User: The target is tropinone reductase I from Phaseoleae, possibly just one domain of it: MAETKLSCFKDKRWSLHGMTALVTGGTRGIGHAIAEELAEFGAAVHVCARKQQDIDRCLEEWNNKGLRITGSVCDVQSHDQRKKLMENVAFIFQGKLNILV
The starting binder is a nanobody: QVQLVESGGGLVQAGGSLRLSCAASGSIYSIFRSGWYRQAPGKERELVAAIRGDGSTNYADSVKGRFTISRDNAKNTVYLQMNSLKPEDTAVYYCNFLLRFDDDEMTYYIQYWGKGTPVTVSS

Modelled complex:
Amino acid sequence: MAETKLSCFKDKRWSLHGMTALVTGGTRGIGHAIAEELAEFGAAVHVCARKQQDIDRCLEEWNNKGLRITGSVCDVQSHDQRKKLMENVAFIFQGKLNILV
Amino acid sequence: QVQLVESGGGLVQAGGSLRLSCAASGSIYSIFRSGWYRQAPGKERELVAAIRGDGSTNYADSVKGRFTISRDNAKNTVYLQMNSLKPEDTAVYYCNFLLRFDDDEMTYYIQYWGKGTPVTVSS
Repeated sequence: MAETKLSCFKDKRWSLHGMTALVTGGTRGIGHAIAEELAEFGAAVHVCARKQQDIDRCLEEWNNKGLRITGSVCDVQSHDQRKKLMENVAFIFQGKLNILV
Repeated sequence: QVQLVESGGGLVQAGGSLRLSCAASGSIYSIFRSGWYRQAPGKERELVAAIRGDGSTNYADSVKGRFTISRDNAKNTVYLQMNSLKPEDTAVYYCNFLLRFDDDEMTYYIQYWGKGTPVTVSS
């Protein structure tokens, strides 16, 4: 059995530590599940969604779980808002974005 | 740039009390939520207590009636008063601030974590 392998790697190799992710539409459905899973594996995650109330609700839930997730209120169909989002994400992640969903 | 500095941890006998402090420095406009989390060896980090911008609070069931979260807005500091401590409360305690920023036409949120302050409750 690979018991030693799983035990030795449980925190380090299963981890997305050091990775950064932006998840568009991350407050509902599949996007919500992806954002949560990435953060649970150690990624720094930023989500965006159009509705303030959805962002607030999800950040409260994720913060209760101790997850490293941040968010923006953003309509990704708007070119200007997409551009501002990417500028803010670059600032937050110090210019490093590894995963885009 | 916000920096969080935790203090007040240490070793205490069961039944004793400790008061944790977490002071935030830097430019802070709006605190959406702040709180305390703990992580014991081999366990996942769990919420202990949170206080929102409107002053409302939330506690883990295991600490209700024993722990009190409070905030001093003038000092950007959040406190955790821990009474009737048990060995099960032994953990590293982390503070967290979830801040709201409005920049032009976009609202965004950033969270900051402290480095942690160890608390050991001996029997």
Where does it sit on the target?

Expert: It covers a target helix running through Gln52 and Asn64, the following loop, a strand from Ile69 to Cys74, and another helix from Gln81 to Ile92. The nanobody's CDR3 lies along the strand and reaches both helices, while CDR1 and CDR2 face the first. Numbering is sequential along each chain and follows no antibody scheme. All structures and effects here are computed predictions, with no binding measurements behind them.

User: Take that design as the parent. What does Y109F do?

Expert: Tyr109 in CDR3 hydrogen-bonds to target Gln52 and Asp56, rests against Ile55 and Leu59, and pairs its backbone with Gly71. The predicted effect of Y109F is strongly negative, and the mutant has no reliable placement. Phenylalanine lacks only the hydroxyl, which suggests that this group's hydrogen bonds help anchor the loop.

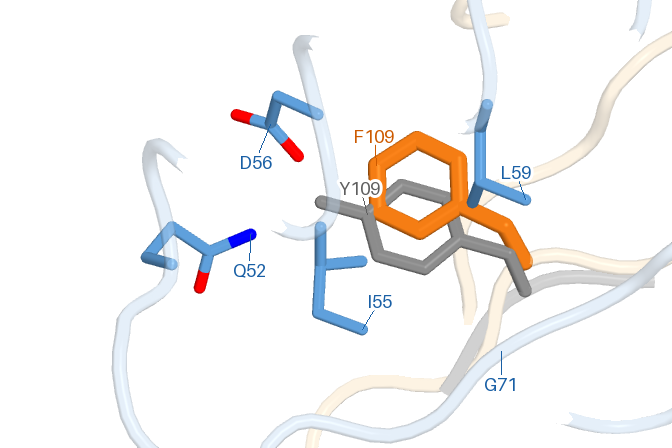
Y109F laid onto the parent's pose near target Gln52, Ile55, Asp56 and Leu59, with the old side chain gray, the new one orange and target residues blue. Here and below, any dashes link polar atoms that lie close in one sampled model; some don't hold up in repeat predictions, and the text doesn't count them.

User: What about R33S?

Expert: Arg33 in CDR1 forms a salt bridge with target Glu60 and hydrogen-bonds to Asn63 and Asn64. Serine is predicted to impair binding severely, leaving the complex uncertain. It is probably too small to cover this part of the helix.

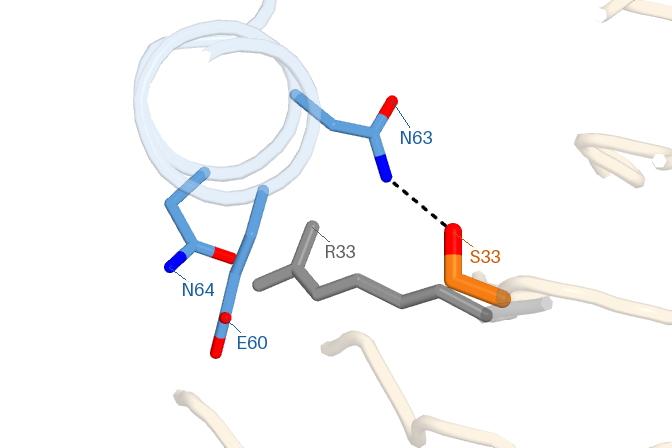
R33S beside target Glu60, Asn63 and Asn64.

User: And D104M?

Expert: Asp104 in CDR3 has no consistent contact with the target. The predicted effect is large and negative, with no dependable pose. The contacts do not explain this, though the aspartate might support the loop's shape.

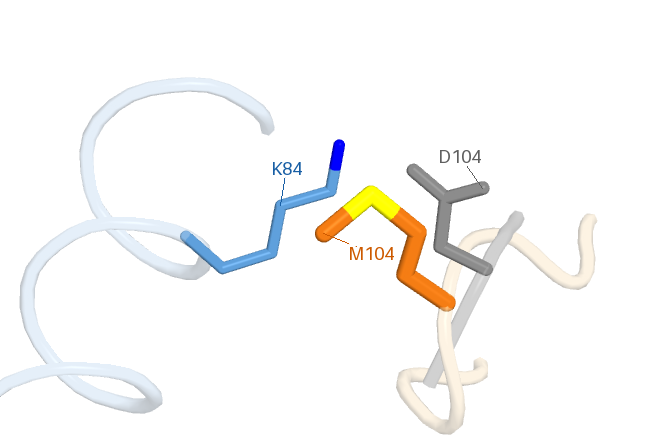
D104M with target Lys84.

User: How does Y109K fare?

Expert: This replaces the binder tyrosine that meets target Gln52, Ile55, Asp56 and Leu59. It is predicted to impair binding greatly, and the mutant cannot be placed with confidence. Lysine can donate hydrogen bonds, but its flexible chain is presumably a poor replacement for a rigid ring.

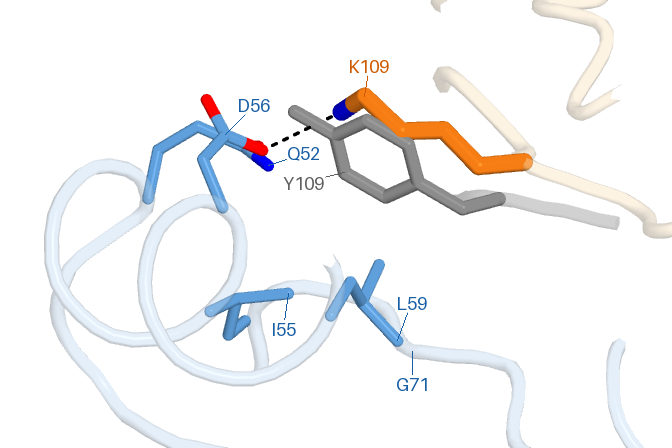
Y109K among target Gln52, Ile55, Asp56, Leu59 and Gly71.

User: What happens with T107H?

Expert: Thr107 in CDR3 lies against target Val73, and their backbones share a hydrogen bond. Histidine has a strongly negative predicted effect, and no clear binding mode emerges. Its larger, unbranched-at-the-base side chain may disturb the pairing with the target strand.

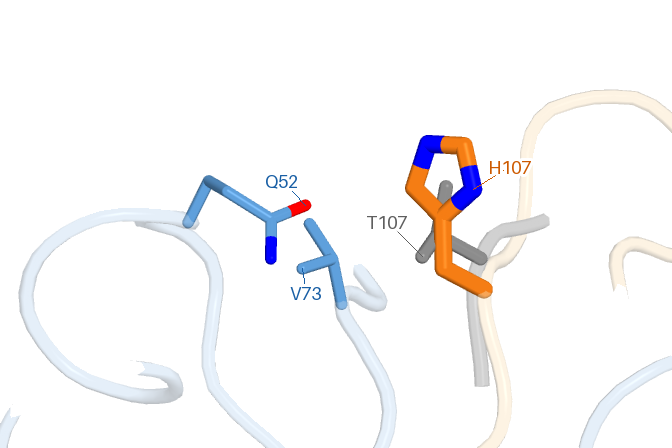
T107H near target Gln52 and Val73.

User: And T107I?

Expert: The same binder threonine, paired with target Val73, becomes isoleucine. This is predicted to improve binding, and the mutant becomes the parent. Ile107 keeps the backbone bond and side-chain contact, while binder Glu105 gains a salt bridge with target Lys84. Like threonine and unlike histidine, isoleucine branches at the beta carbon, which favors an extended backbone. Its greater hydrophobicity probably suits the valine too.

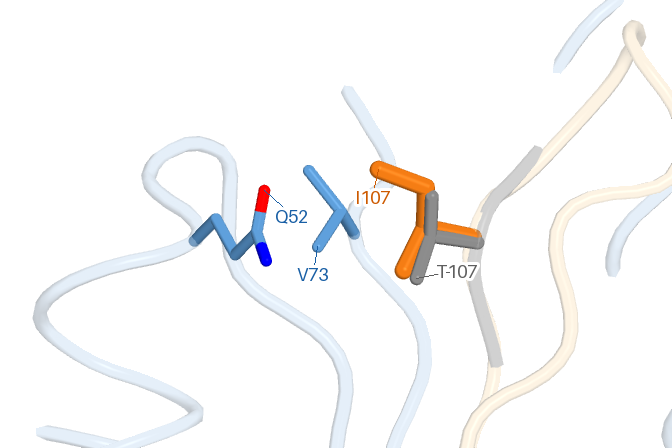
T107I near target Gln52 and Val73.

User: What does R33I do on that background?

Expert: In this parent, binder Arg33 forms a salt bridge with target Glu60, touches Asn63 and hydrogen-bonds to Asn64. The predicted effect is strongly positive, so R33I joins T107I in the parent. Ile33 simply rests against Glu60, but binder Asn96 now hydrogen-bonds to target Asn63, and binder Leu98 meets target Asn63 and Ile69. A compact hydrophobic side chain may let neighboring residues settle closer while supplying bulk that serine lacks.

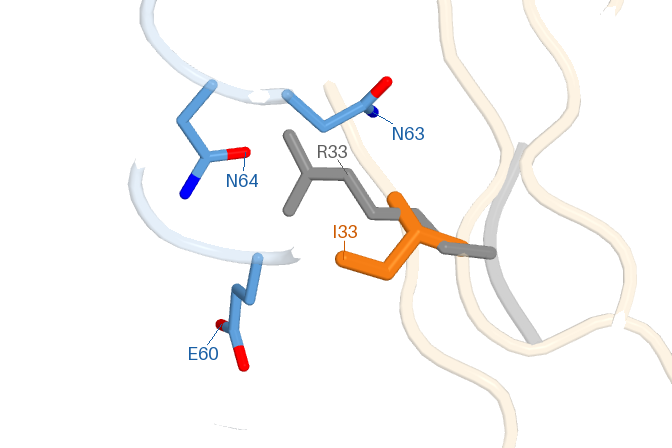
R33I beside target Glu60, Asn63 and Asn64.

User: How about Y109L?

Expert: Binder Tyr109 still bonds to target Gln52 and Asp56 and leans on Ile55 and Leu59. Leucine is predicted to impair binding sharply, with no trustworthy pose. Hydrophobic character alone seems insufficient here.

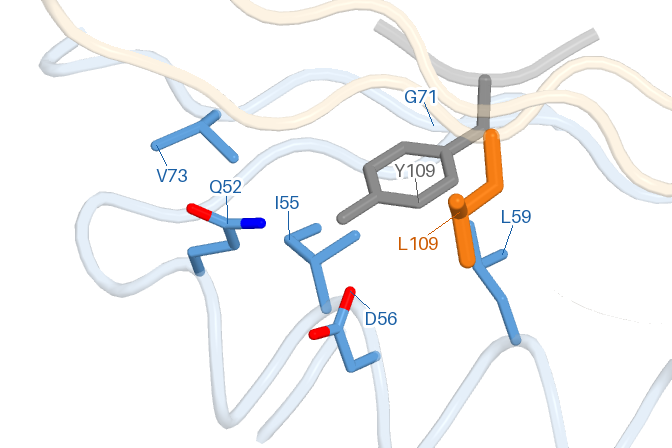
Y109L laid onto the parent's pose near target Gln52, Ile55, Asp56 and Leu59.

User: What comes of Q111W?

Expert: Gln111 in CDR3 hydrogen-bonds to target Asn63 and to the backbone of Leu67 and Ile69. The predicted effect is very negative, and the mutant's position is unresolved. Glutamine's amide both donates and accepts hydrogen bonds, so tryptophan probably cannot reproduce the network and may also crowd it.

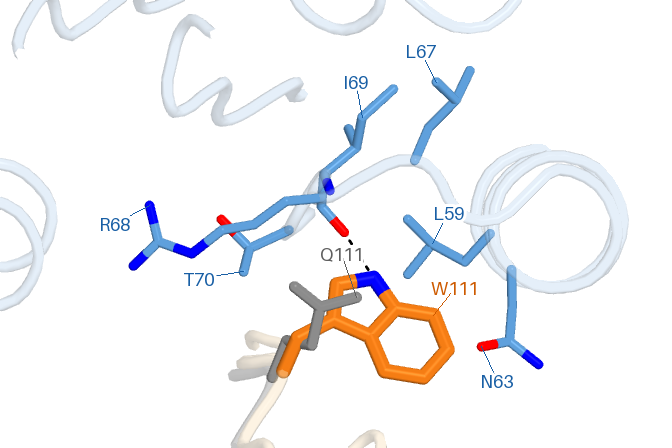
Q111W with target Asn63, Leu67, Arg68 and Ile69.

User: And R52E?

Expert: Arg52 in CDR2 makes a salt bridge with target Glu60. Reversing its charge is predicted to impair binding heavily, and no convincing complex results. The likely cause is that an attraction gives way to repulsion between carboxylates.

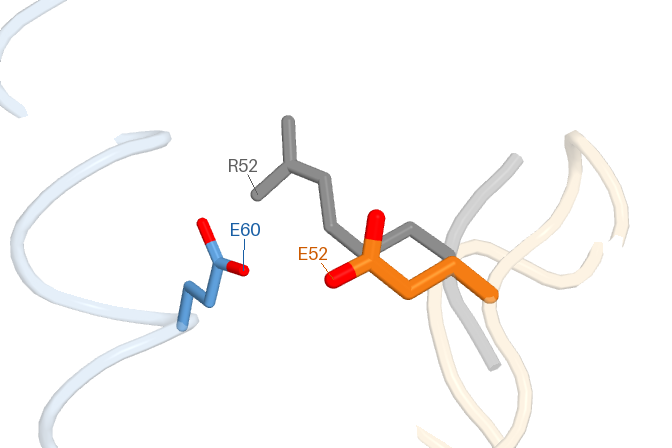
R52E with target Glu60.

User: What does M106L change?

Expert: Met106 in CDR3 sits between the target's strand, at Ser72 and Cys74, and its second helix, at Gln81, Lys84 and Leu85. The predicted effect is negative. Leu106 keeps these contacts except Ser72, and binder Glu105 loses its salt bridge with target Lys84. Methionine's longer, more flexible chain may fit the groove better.

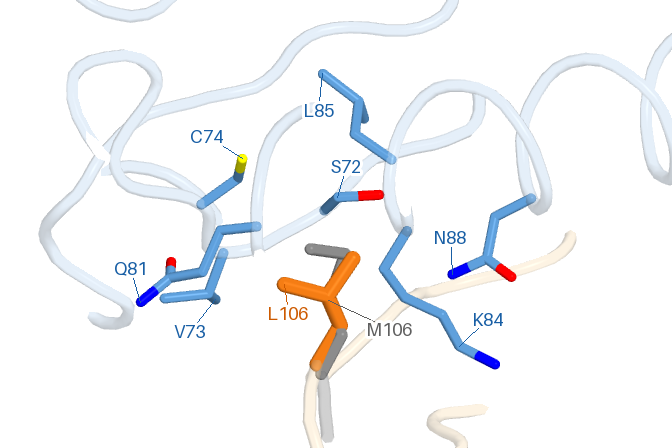
M106L among target Ser72, Cys74, Gln81, Lys84 and Leu85.

User: How does D103R compare with the parent?

Expert: Asp103 in CDR3 forms a salt bridge with target Lys84. The substitution is predicted to impair binding. Arg103 hydrogen-bonds to target Asn88 instead, as does binder Tyr108, and binder Asp104 and Tyr109 gain contact with target Lys84 and Gly71, respectively. However, binder Glu105 also loses its bridge to Lys84, and binder Tyr37 leaves target Gly66. The new contacts apparently do not make up for the lost charge pairing.

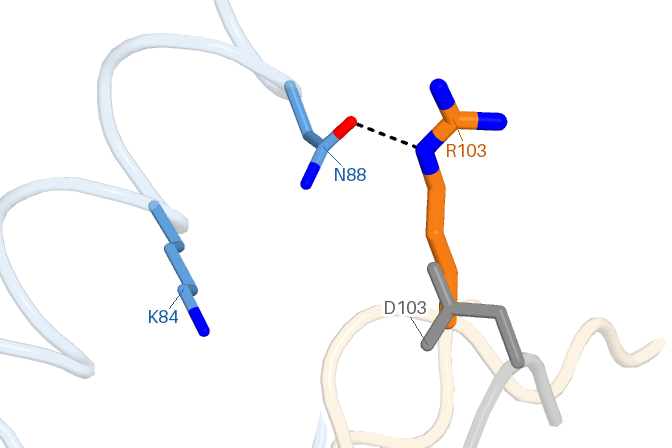
D103R with target Lys84 and Asn88.

User: What about R100Y?

Expert: Arg100 in CDR3 only grazes target Gln52. Tyrosine has a large negative predicted effect, leaving no reliable pose. So faint a contact does not account for that, although losing a positive charge near the target's acidic helix could matter.

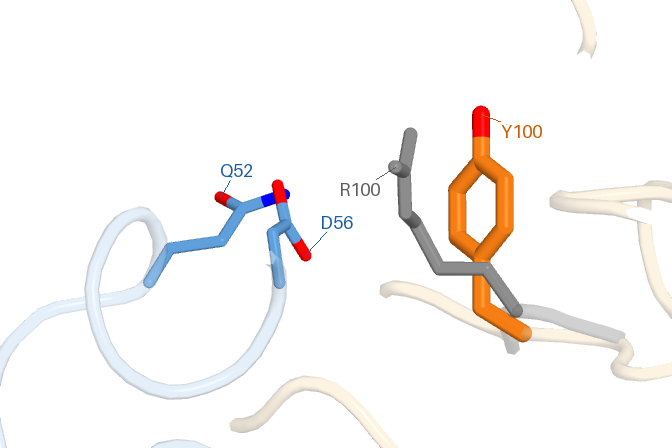
R100Y laid onto the parent's pose near target Gln52 and Asp56.

User: And F32I?

Expert: Phe32 in CDR1 lies against target Asp56 and Glu60. Isoleucine is predicted to impair binding severely, and the placement becomes uncertain. A flat ring may span these neighboring helical turns in a way that a shorter, branched chain cannot.

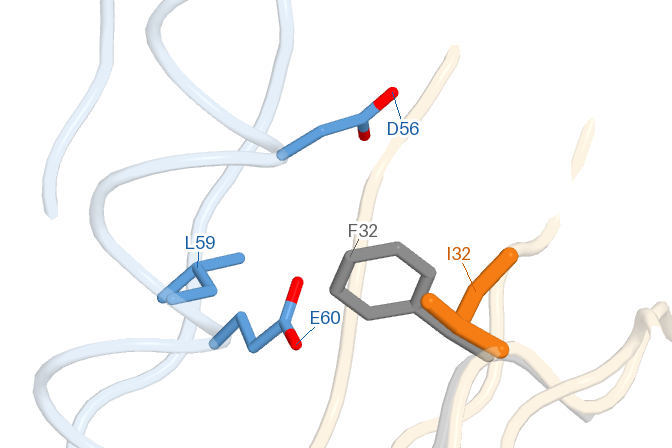
F32I beside target Asp56, Leu59 and Glu60.

User: What does F32D do?

Expert: The binder ring that covers target Asp56 and Glu60 becomes a short acid. The predicted effect is strongly negative, with no well-defined complex. Aspartate probably sacrifices the ring's contact surface while bringing like charges together.

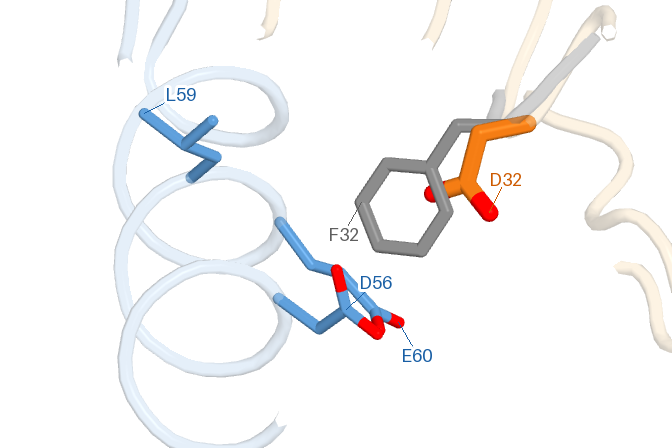
F32D laid onto the parent's pose near target Asp56, Leu59 and Glu60.

User: How does Y109M fare?

Expert: Binder Tyr109 has polar partners in target Gln52 and Asp56 and nonpolar ones in Ile55 and Leu59. Methionine is predicted to impair binding greatly, and the mutant finds no dependable position. Together with phenylalanine, lysine and leucine, it suggests that the site needs both the ring and its hydroxyl.

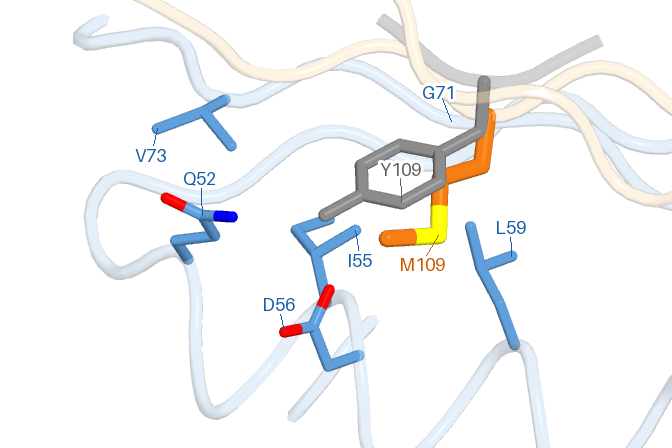
Y109M laid onto the parent's pose near target Gln52, Ile55, Asp56 and Leu59.

User: What happens with N58F?

Expert: Asn58 in CDR2 makes only glancing contact with target Asn64. Here the predicted effect is negative. Phe58 finds no stable partner on the target, and the contacts offer little explanation for the decline.

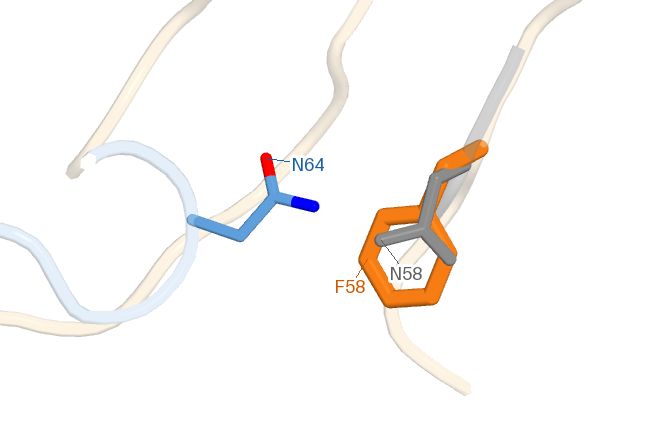
N58F with target Asn64.

User: And F32R?

Expert: This puts a positive charge in place of the binder ring lying on target Asp56 and Glu60. It is predicted to impair binding sharply, with no credible pose. Since hydrophobic, acidic and basic replacements all fare badly, the ring's shape probably matters more than complementing the nearby charges.

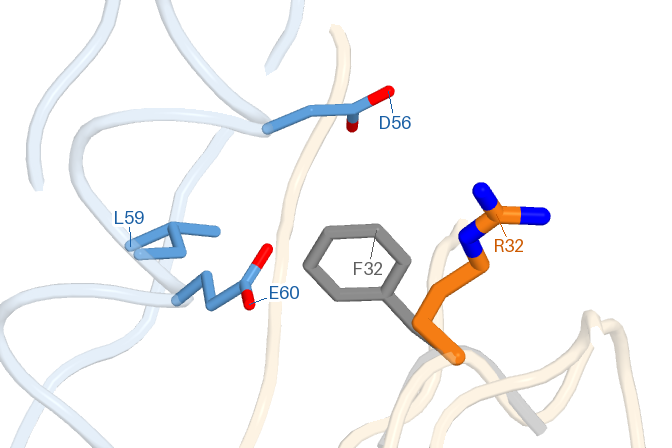
F32R laid onto the parent's pose near target Asp56, Leu59 and Glu60.

User: Which design comes out best overall?

Expert: The R33I/T107I mutant, which has a confidently modelled interface and is predicted to improve binding greatly over the start. Its sequence is: QVQLVESGGGLVQAGGSLRLSCAASGSIYSIFISGWYRQAPGKERELVAAIRGDGSTNYADSVKGRFTISRDNAKNTVYLQMNSLKPEDTAVYYCNFLLRFDDDEMIYYIQYWGKGTPVTVSS

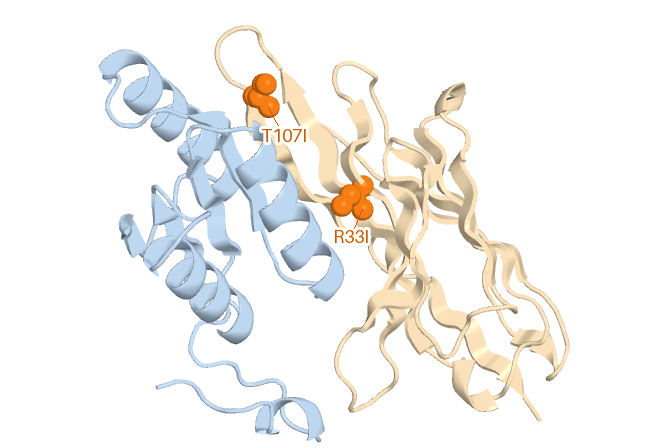
The whole final complex, with the target pale blue, the binder pale orange and the R33I/T107I side chains as orange spheres.

User: What does this target want from a binder?

Expert: The predictions favor a CDR3 that pairs its backbone with the target strand at Gly71 and Val73. Along that loop, they favor a beta-branched residue at binder position 107, preferably isoleucine, and flexible Met106 in the adjoining groove. Binder Tyr109 supplies a ring and hydroxyl for a mixed polar and nonpolar patch, Gln111 offers an amide to the target's backbone, and acidic Asp103 and Glu105 meet target Lys84.

Against the target's first helix, they favor aromatic Phe32, compact hydrophobic Ile33 and positive Arg52 on the binder. Charge pairing depends on position: target Glu60 appears to need its partner at binder position 52, yet isoleucine does much better than arginine at 33.

The binder changes to avoid, by these predictions, are charge reversal at 52 or 103, replacement of Phe32 or Tyr109, serine at 33, leucine at 106, and bulky rings at 107 or 111. Binder Asn58, Arg100 and Asp104 are also best kept, since a residue with little or no target contact can still be costly to replace.